Reshaping a minibinder against a LigB family dioxygenase

The starting design was a helical minibinder of 74 residues, set against a LigB family dioxygenase.

Target sequence: MTSLPTVFISHGGPDIVLADTPARHYLEGLAGLIDKPKAIVIVSAHFETDGVAVVTDPKPGMIYDFGGFAPELYKMVYPAAGEPALAERVFGMLDQAGLKPHTFEKRGYDHGTWTPLKLAFPDADIPVVQVSIDPSRDAAWHYAIGNALAPLRNEGVLLVGSGHITHNLRAYFSRLRRGAEPDPALAGKVRAFTEWFADKLASGDTDALLHWKDKAPFPAENHPTDEHLMPIFFAYGAAGEGAKGRRVHDSVDHGFFANDSYLFD

Starting binder: MRYTEKEWEKLLKYIEKFEEYFDGPNDDVEYVKNKLERYIKKISKYSDEQLEMLLYDYVMYFISLIERKIEENQ

A model of the two together, with the target as the first chain:
Amino acid sequence: MTSLPTVFISHGGPDIVLADTPARHYLEGLAGLIDKPKAIVIVSAHFETDGVAVVTDPKPGMIYDFGGFAPELYKMVYPAAGEPALAERVFGMLDQAGLKPHTFEKRGYDHGTWTPLKLAFPDADIPVVQVSIDPSRDAAWHYAIGNALAPLRNEGVLLVGSGHITHNLRAYFSRLRRGAEPDPALAGKVRAFTEWFADKLASGDTDALLHWKDKAPFPAENHPTDEHLMPIFFAYGAAGEGAKGRRVHDSVDHGFFANDSYLFD
Amino acid sequence: MRYTEKEWEKLLKYIEKFEEYFDGPNDDVEYVKNKLERYIKKISKYSDEQLEMLLYDYVMYFISLIERKIEENQ
Repeated sequence: MTSLPTVFISHGGPDIVLADTPARHYLEGLAGLIDKPKAIVIVSAHFETDGVAVVTDPKPGMIYDFGGFAPELYKMVYPAAGEPALAERVFGMLDQAGLKPHTFEKRGYDHGTWTPLKLAFPDADIPVVQVSIDPSRDAAWHYAIGNALAPLRNEGVLLVGSGHITHNLRAYFSRLRRGAEPDPALAGKVRAFTEWFADKLASGDTDALLHWKDKAPFPAENHPTDEHLMPIFFAYGAAGEGAKGRRVHDSVDHGFFANDSYLFD
Repeated sequence: MRYTEKEWEKLLKYIEKFEEYFDGPNDDVEYVKNKLERYIKKISKYSDEQLEMLLYDYVMYFISLIERKIEENQ
């Protein structure tokens, strides 16, 4: 096969690199599911801009975009190089698609990038190009970014959407800070949402997926703000029209924090 | 509790003042500034509950930056 799959990952909390969880172990095994790419283009939910931006930084540093976690997390590094030549090409492809991209000459890796890549590609020998989301835009916007970059799959580039299939931080922090039991109904709302996505991705129902706010069950409960879901539409769009997603991981943390991951062949 | 646009802009100014403790640009500080500026520009598009979540996230991150900088100076 000359074309690489695209992938959506639920990147977890930043402490996933220290945890002994099914989600951590899945990410450690992810490279075994994919032929080794020559480069990675990643869309992290934590890289937010107005419009779409491409990072041209040849040697990104680190962003420790979290608080209240173990001290050793702030000392971890992922020293993968950027790739300015690929970033320039990505910019050109987005520009040709009418997406009006701009660039960041310097930007470190946020944890949505460095934690999953540290687990999946620990040698850090694959260059990484970061592309932003726009949280003021919808699923169709991010799908279009994926469409524009789809040809890179035939050139040894792995296209990664890094977000979370469900992302209710209020429930998560209330449990962590106060020991509060989650709403008993939340687990059912999470499962209804993730199974709806699994069904629509398996059938390739692009219309339903791009209108998820109107058609999915419990959209606000699973994404009070929707930035963490937008990377799935990038990965799906990069797989091309009528693509079908195969769910390759589906663990759930704490009964309400689903870690679904998809490959798009 | 909700904050006005002016109160959110005041928080941004404190982050900018804190930036003075770094030698040149800092990726973590730039990350916080960029996120806060975006949400200030769009504050009317968010409910009080959404803003509370976003504020908590930024406050925890900003506290972490301060703590790490203090530790570096000790």

It met the target with two helices, mostly along surface loops. Helix 2 was largely charged, running from binder D27, beside target K106, to binder R38 and K42, beside target D50. Helix 3 laid larger, less polar side chains against the target's 64–67 loop, F173 and P224. Every structure and binding change here came from computation on predicted interfaces, and none was measured.

Trial 1. Consider M60Y, which was predicted to leave binding about the same. On helix 3, the methionine had rested against target G67, while the tyrosine reached target R177 instead. One contact apparently stood in for the other, and M60 was kept.

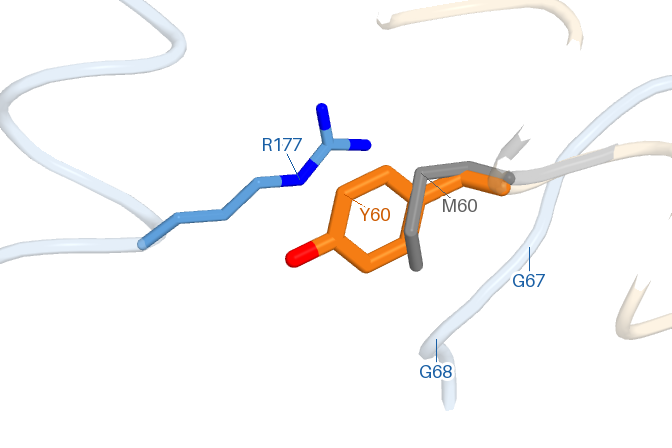
M60Y near target G67, G68 and R177, with the old side chain gray, the new one orange and target residues blue. Dashes in these pictures mark polar contacts in a single prediction; the text goes by what most predictions agree on, which may be fewer bonds.

Trial 2. Scoring D27Q suggested essentially unchanged binding. The aspartate had touched target I63, formed a salt bridge with target K106 and hydrogen-bonded to the backbone of target G108. Glutamine gave up the bridge but bonded to the target backbone at both M62 and G108, which may have compensated. D27 stayed.

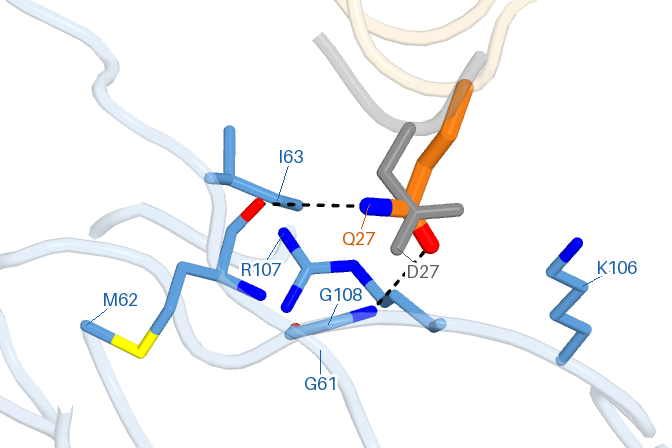
D27Q beside target residues 61–63 and 106–108.

Trial 3. With M53L in place, the binder was predicted to outperform the best design so far. On helix 3, methionine had lain against target P224; leucine kept that contact and added target R170. Its branched, less flexible side chain may have fitted better between the proline ring and the arginine's hydrocarbon stem. L53 was carried forward.

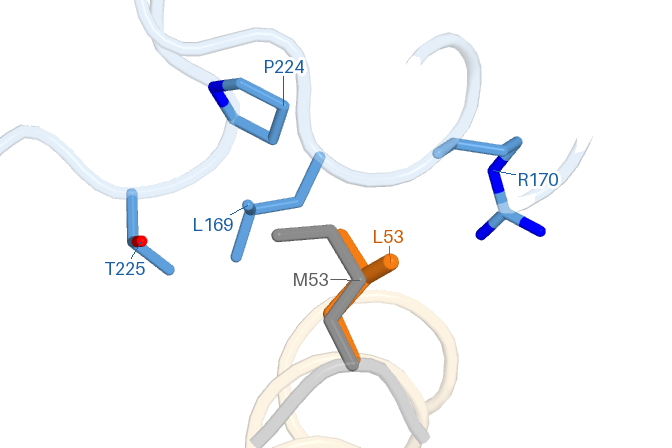
M53L among target L169, R170, P224 and T225.

Trial 4. Consider D28E/L53K, for which predicted binding fell sharply. Binder D28 had touched target I63 and hydrogen-bonded to the backbone of target Y64, while binder L53 sat against target R170 and P224. The variant could not be placed reliably. Glutamate may have overreached the backbone bond, or lysine been repelled by the arginine, but the two effects could not be separated. Both substitutions were dropped.

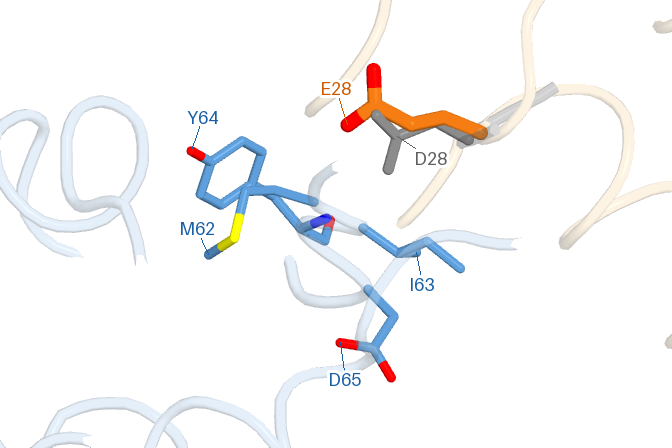
D28E, laid onto the earlier design's pose, beside target residues 62–65.

Trial 5. Scoring F22Y suggested poorer binding, and F22 was retained. This binder loop residue had made no lasting contact with the target, yet adding a hydroxyl left the binding arrangement uncertain. The contacts did not explain the result.

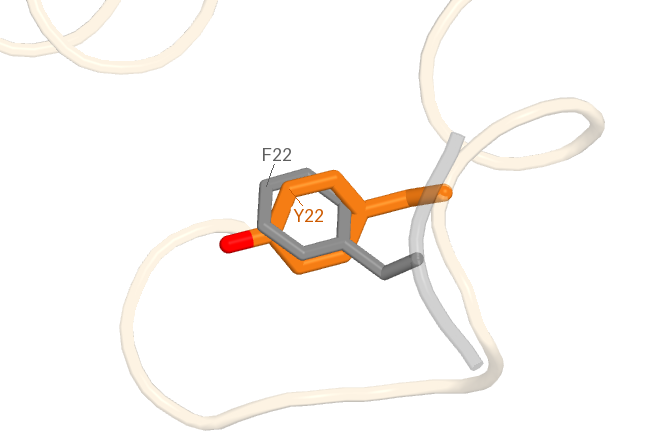
F22Y, with no target residue close enough to be drawn.

Trial 6. With D27K in place, the binder was predicted to fall far short of the best design so far. The aspartate had paired with target K106 and lain against target G108. No dependable complex emerged with lysine, plausibly because it put one positive charge beside another. The substitution was discarded.

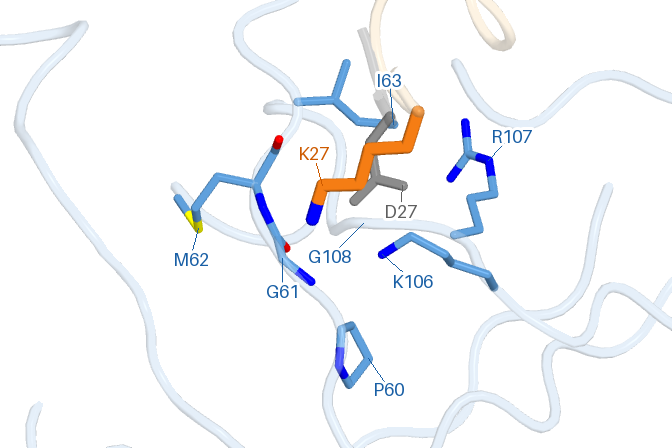
D27K, laid onto the earlier design's pose, near target I63, K106, R107 and G108.

Trial 7. Consider S64K/R68D, which greatly weakened predicted binding. On helix 3, binder S64 had hydrogen-bonded to target Y74, and binder R68 had leaned on target Y64 and Y74. The variant found no convincing position. A long lysine may have crowded the serine's site, and a short aspartate may have missed the rings, though neither was tested alone. Neither was kept.

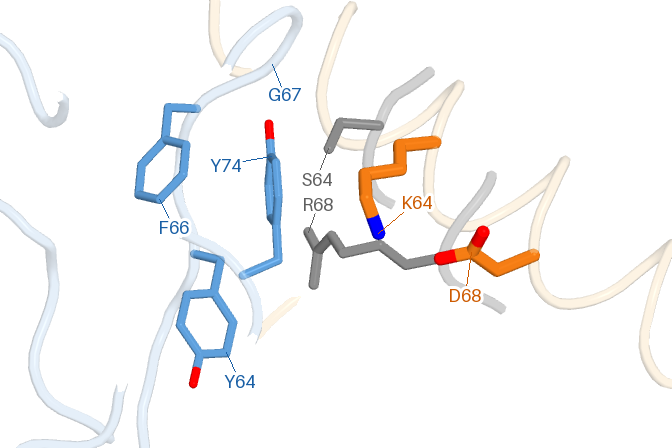
S64K/R68D facing target Y64, F66, G67 and Y74.

Trial 8. Scoring D27I suggested much poorer binding, with no trustworthy placement on the target. Isoleucine could neither pair with target K106, as aspartate had, nor offer glutamine's side-chain hydrogen bonds. The site seemed to need a suitable polar group, and D27 remained.

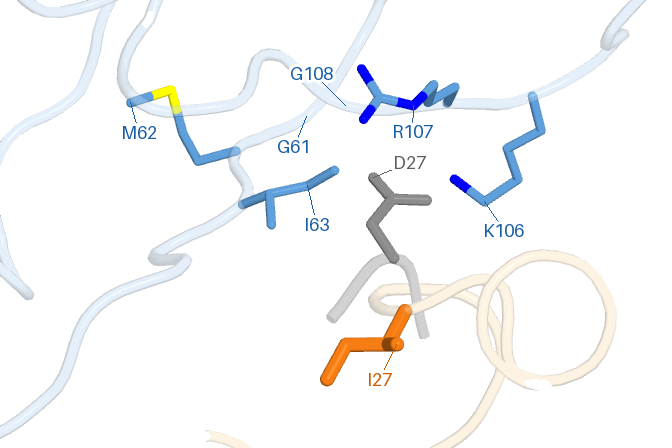
D27I, laid onto the earlier design's pose, beside target residues 61–63 and 106–108.

Trial 9. With D28M in place, predicted binding dropped far below that of the best design so far, and the complex was poorly defined. Methionine might have suited neighboring target I63, but it could not reproduce the aspartate's hydrogen bond to the backbone of target Y64. That bond probably helped locate helix 2, and D28 was kept.

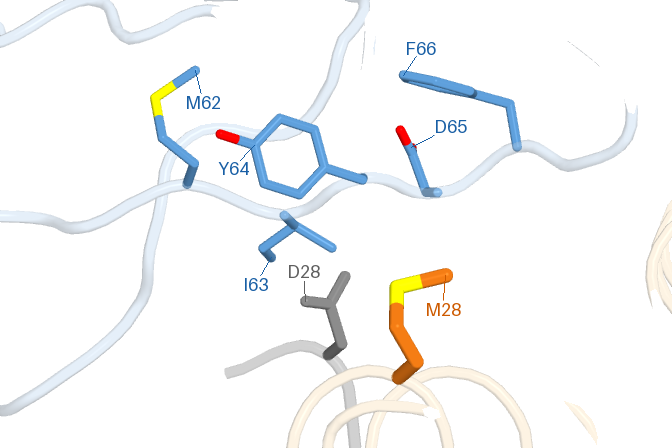
D28M alongside target residues 62–66.

Trial 10. Consider Y31D, which greatly improved predicted binding. On helix 2, the tyrosine had rested on target I63 and D65. Aspartate kept the I63 contact and formed a salt bridge with target R107, while binder K35 gained a hydrogen bond to the backbone of target H46. These gains apparently outweighed two like-charge approaches, binder D31 to target D65 and binder K35 to target R107. D31 was carried forward.

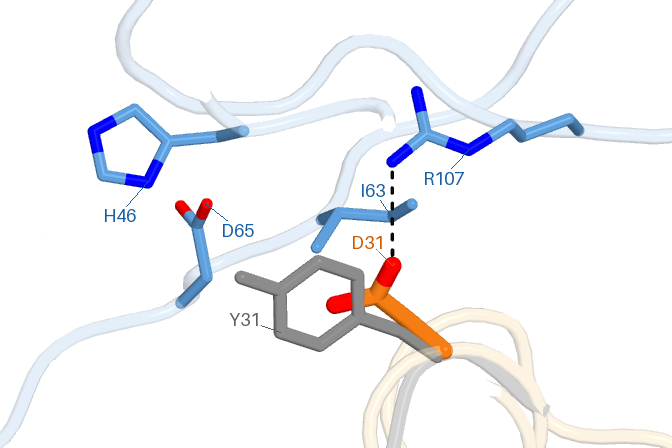
Y31D among target H46, I63, D65 and R107.

Trial 11. Scoring D28L/K35D suggested far weaker binding, and no reliable arrangement was found. Leucine could not make the bond from binder D28 to the backbone of target Y64. Aspartate at binder position 35 removed a like charge near target R107, but also the lysine that had bonded to the backbone of target H46. Either loss could have mattered, and the pair was set aside.

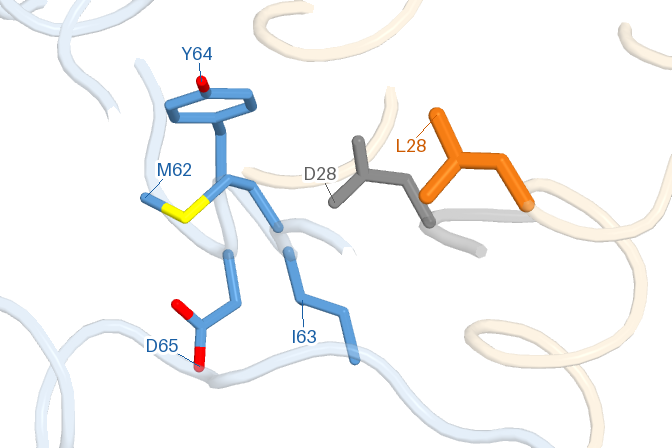
D28L, laid onto the earlier design's pose, next to target residues 62–65.

Trial 12. With D31E/K42E in place, the binder was predicted to trail the best design so far by a wide margin. Binder E31 preserved the contact with target I63 and the bridge to target R107. Binder K42, however, had bridged to target D50 and hydrogen-bonded to target S136, and glutamate replaced both interactions with a negative charge close to D50. That reversal was the likelier cause, although it was not isolated. Both were dropped.

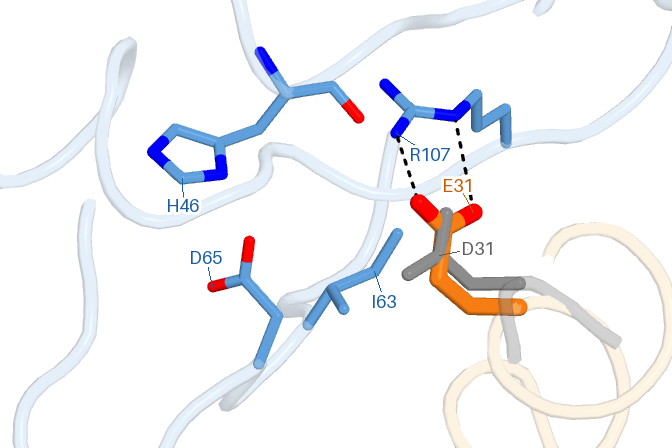
D31E with target H46, I63, D65 and R107.

Trial 13. Consider R38Y/Y56M, which improved predicted binding. Binder R38 had lain along target residues 48–50, forming a salt bridge with E48. Tyrosine lost that bridge but spread across target T49, D50 and P135, hydrogen-bonding to target D134 and the backbone of target S136. Its ring and hydroxyl seemed well suited to spanning the two loops. At binder position 56, methionine kept the old tyrosine's contact with target F173 and lost the one with target R177. The gain belonged to the pair, and both were carried forward.

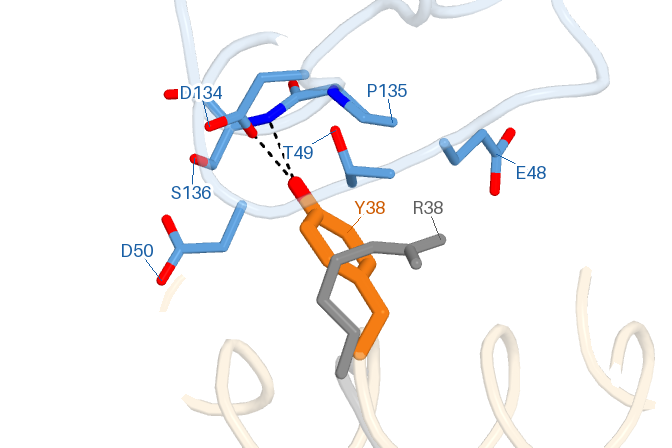
R38Y beside target residues 48–50 and 134–136.

Trial 14. Scoring D27L/Y61F suggested much poorer binding, without a credible complex. Leucine removed the charge that paired binder D27 with target K106. Phenylalanine removed the hydroxyl from binder Y61, which had lain against target Y64 and D65. This trial alone could not apportion the loss, and neither substitution was adopted.

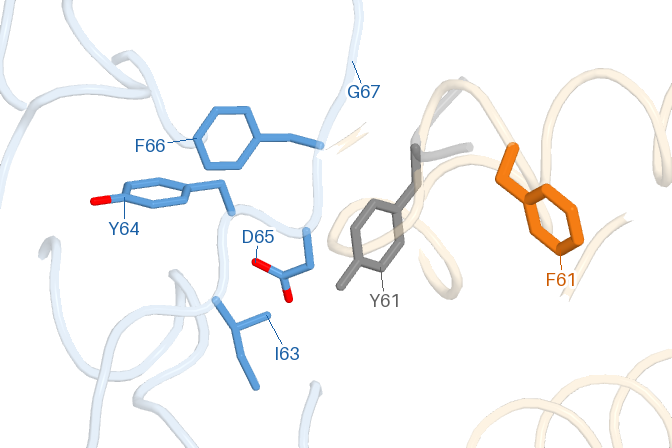
Y61F, laid onto the earlier design's pose, along target residues 63–67.

Trial 15. With only D27L in place, the binder was again predicted to do far worse than the best design so far, and again had no dependable placement. Like isoleucine, leucine offered no polar partner for target K106. It was enough by itself to produce a large loss, so the effect of Y61F remained unknown. D27 stayed.

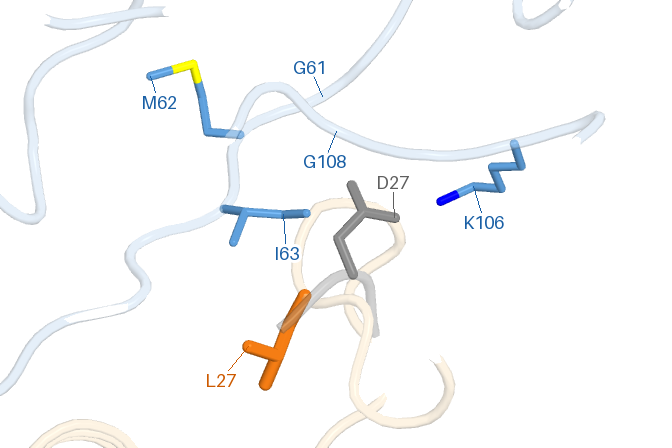
D27L, laid onto the earlier design's pose, near target G61, M62, I63, K106 and G108.

The best design overall came from trial 13 and carried Y31D/R38Y/M53L/Y56M. Its interface was modelled with confidence, and its predicted binding was far better than that of the starting design.

Final binder: MRYTEKEWEKLLKYIEKFEEYFDGPNDDVEDVKNKLEYYIKKISKYSDEQLELLLMDYVMYFISLIERKIEENQ

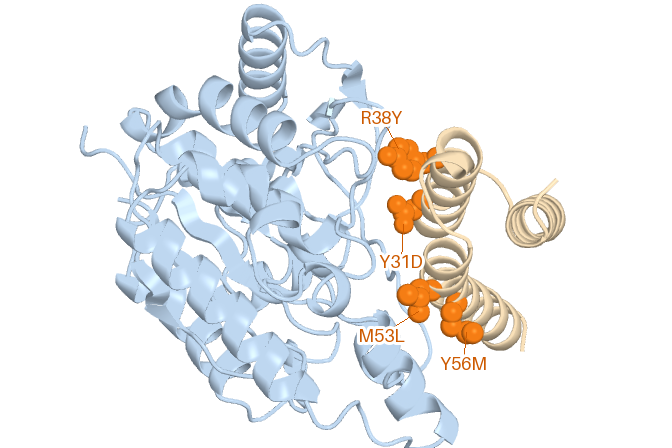
The whole final complex, with the target pale blue, the binder pale orange and the side chains that differ from the start as orange spheres.

So what did this target want? On binder helix 2, the predictions favored aspartates at 27, 28 and 31, facing target K106, the backbone of target Y64 and target R107, respectively. Glutamine was tolerated at 27, but lysine, isoleucine and leucine were not, and every variant replacing D28 fared badly. Further along, they favored binder K35 by the backbone of target H46, Y38 reaching target D134, and K42 opposite target D50, though these were only changed in pairs.

On binder helix 3, they favored leucine at 53, finally seated against target L169 and R170, with methionine at 56 against target F173 as the partner substitution to R38Y. Position 60 accepted methionine or tyrosine, and a small polar S64 and long R68 were best kept together near target Y74. Above all, the predictions argued against replacing helix 2's short acidic anchors with hydrophobic side chains, or reversing a charge that already had a partner on the target.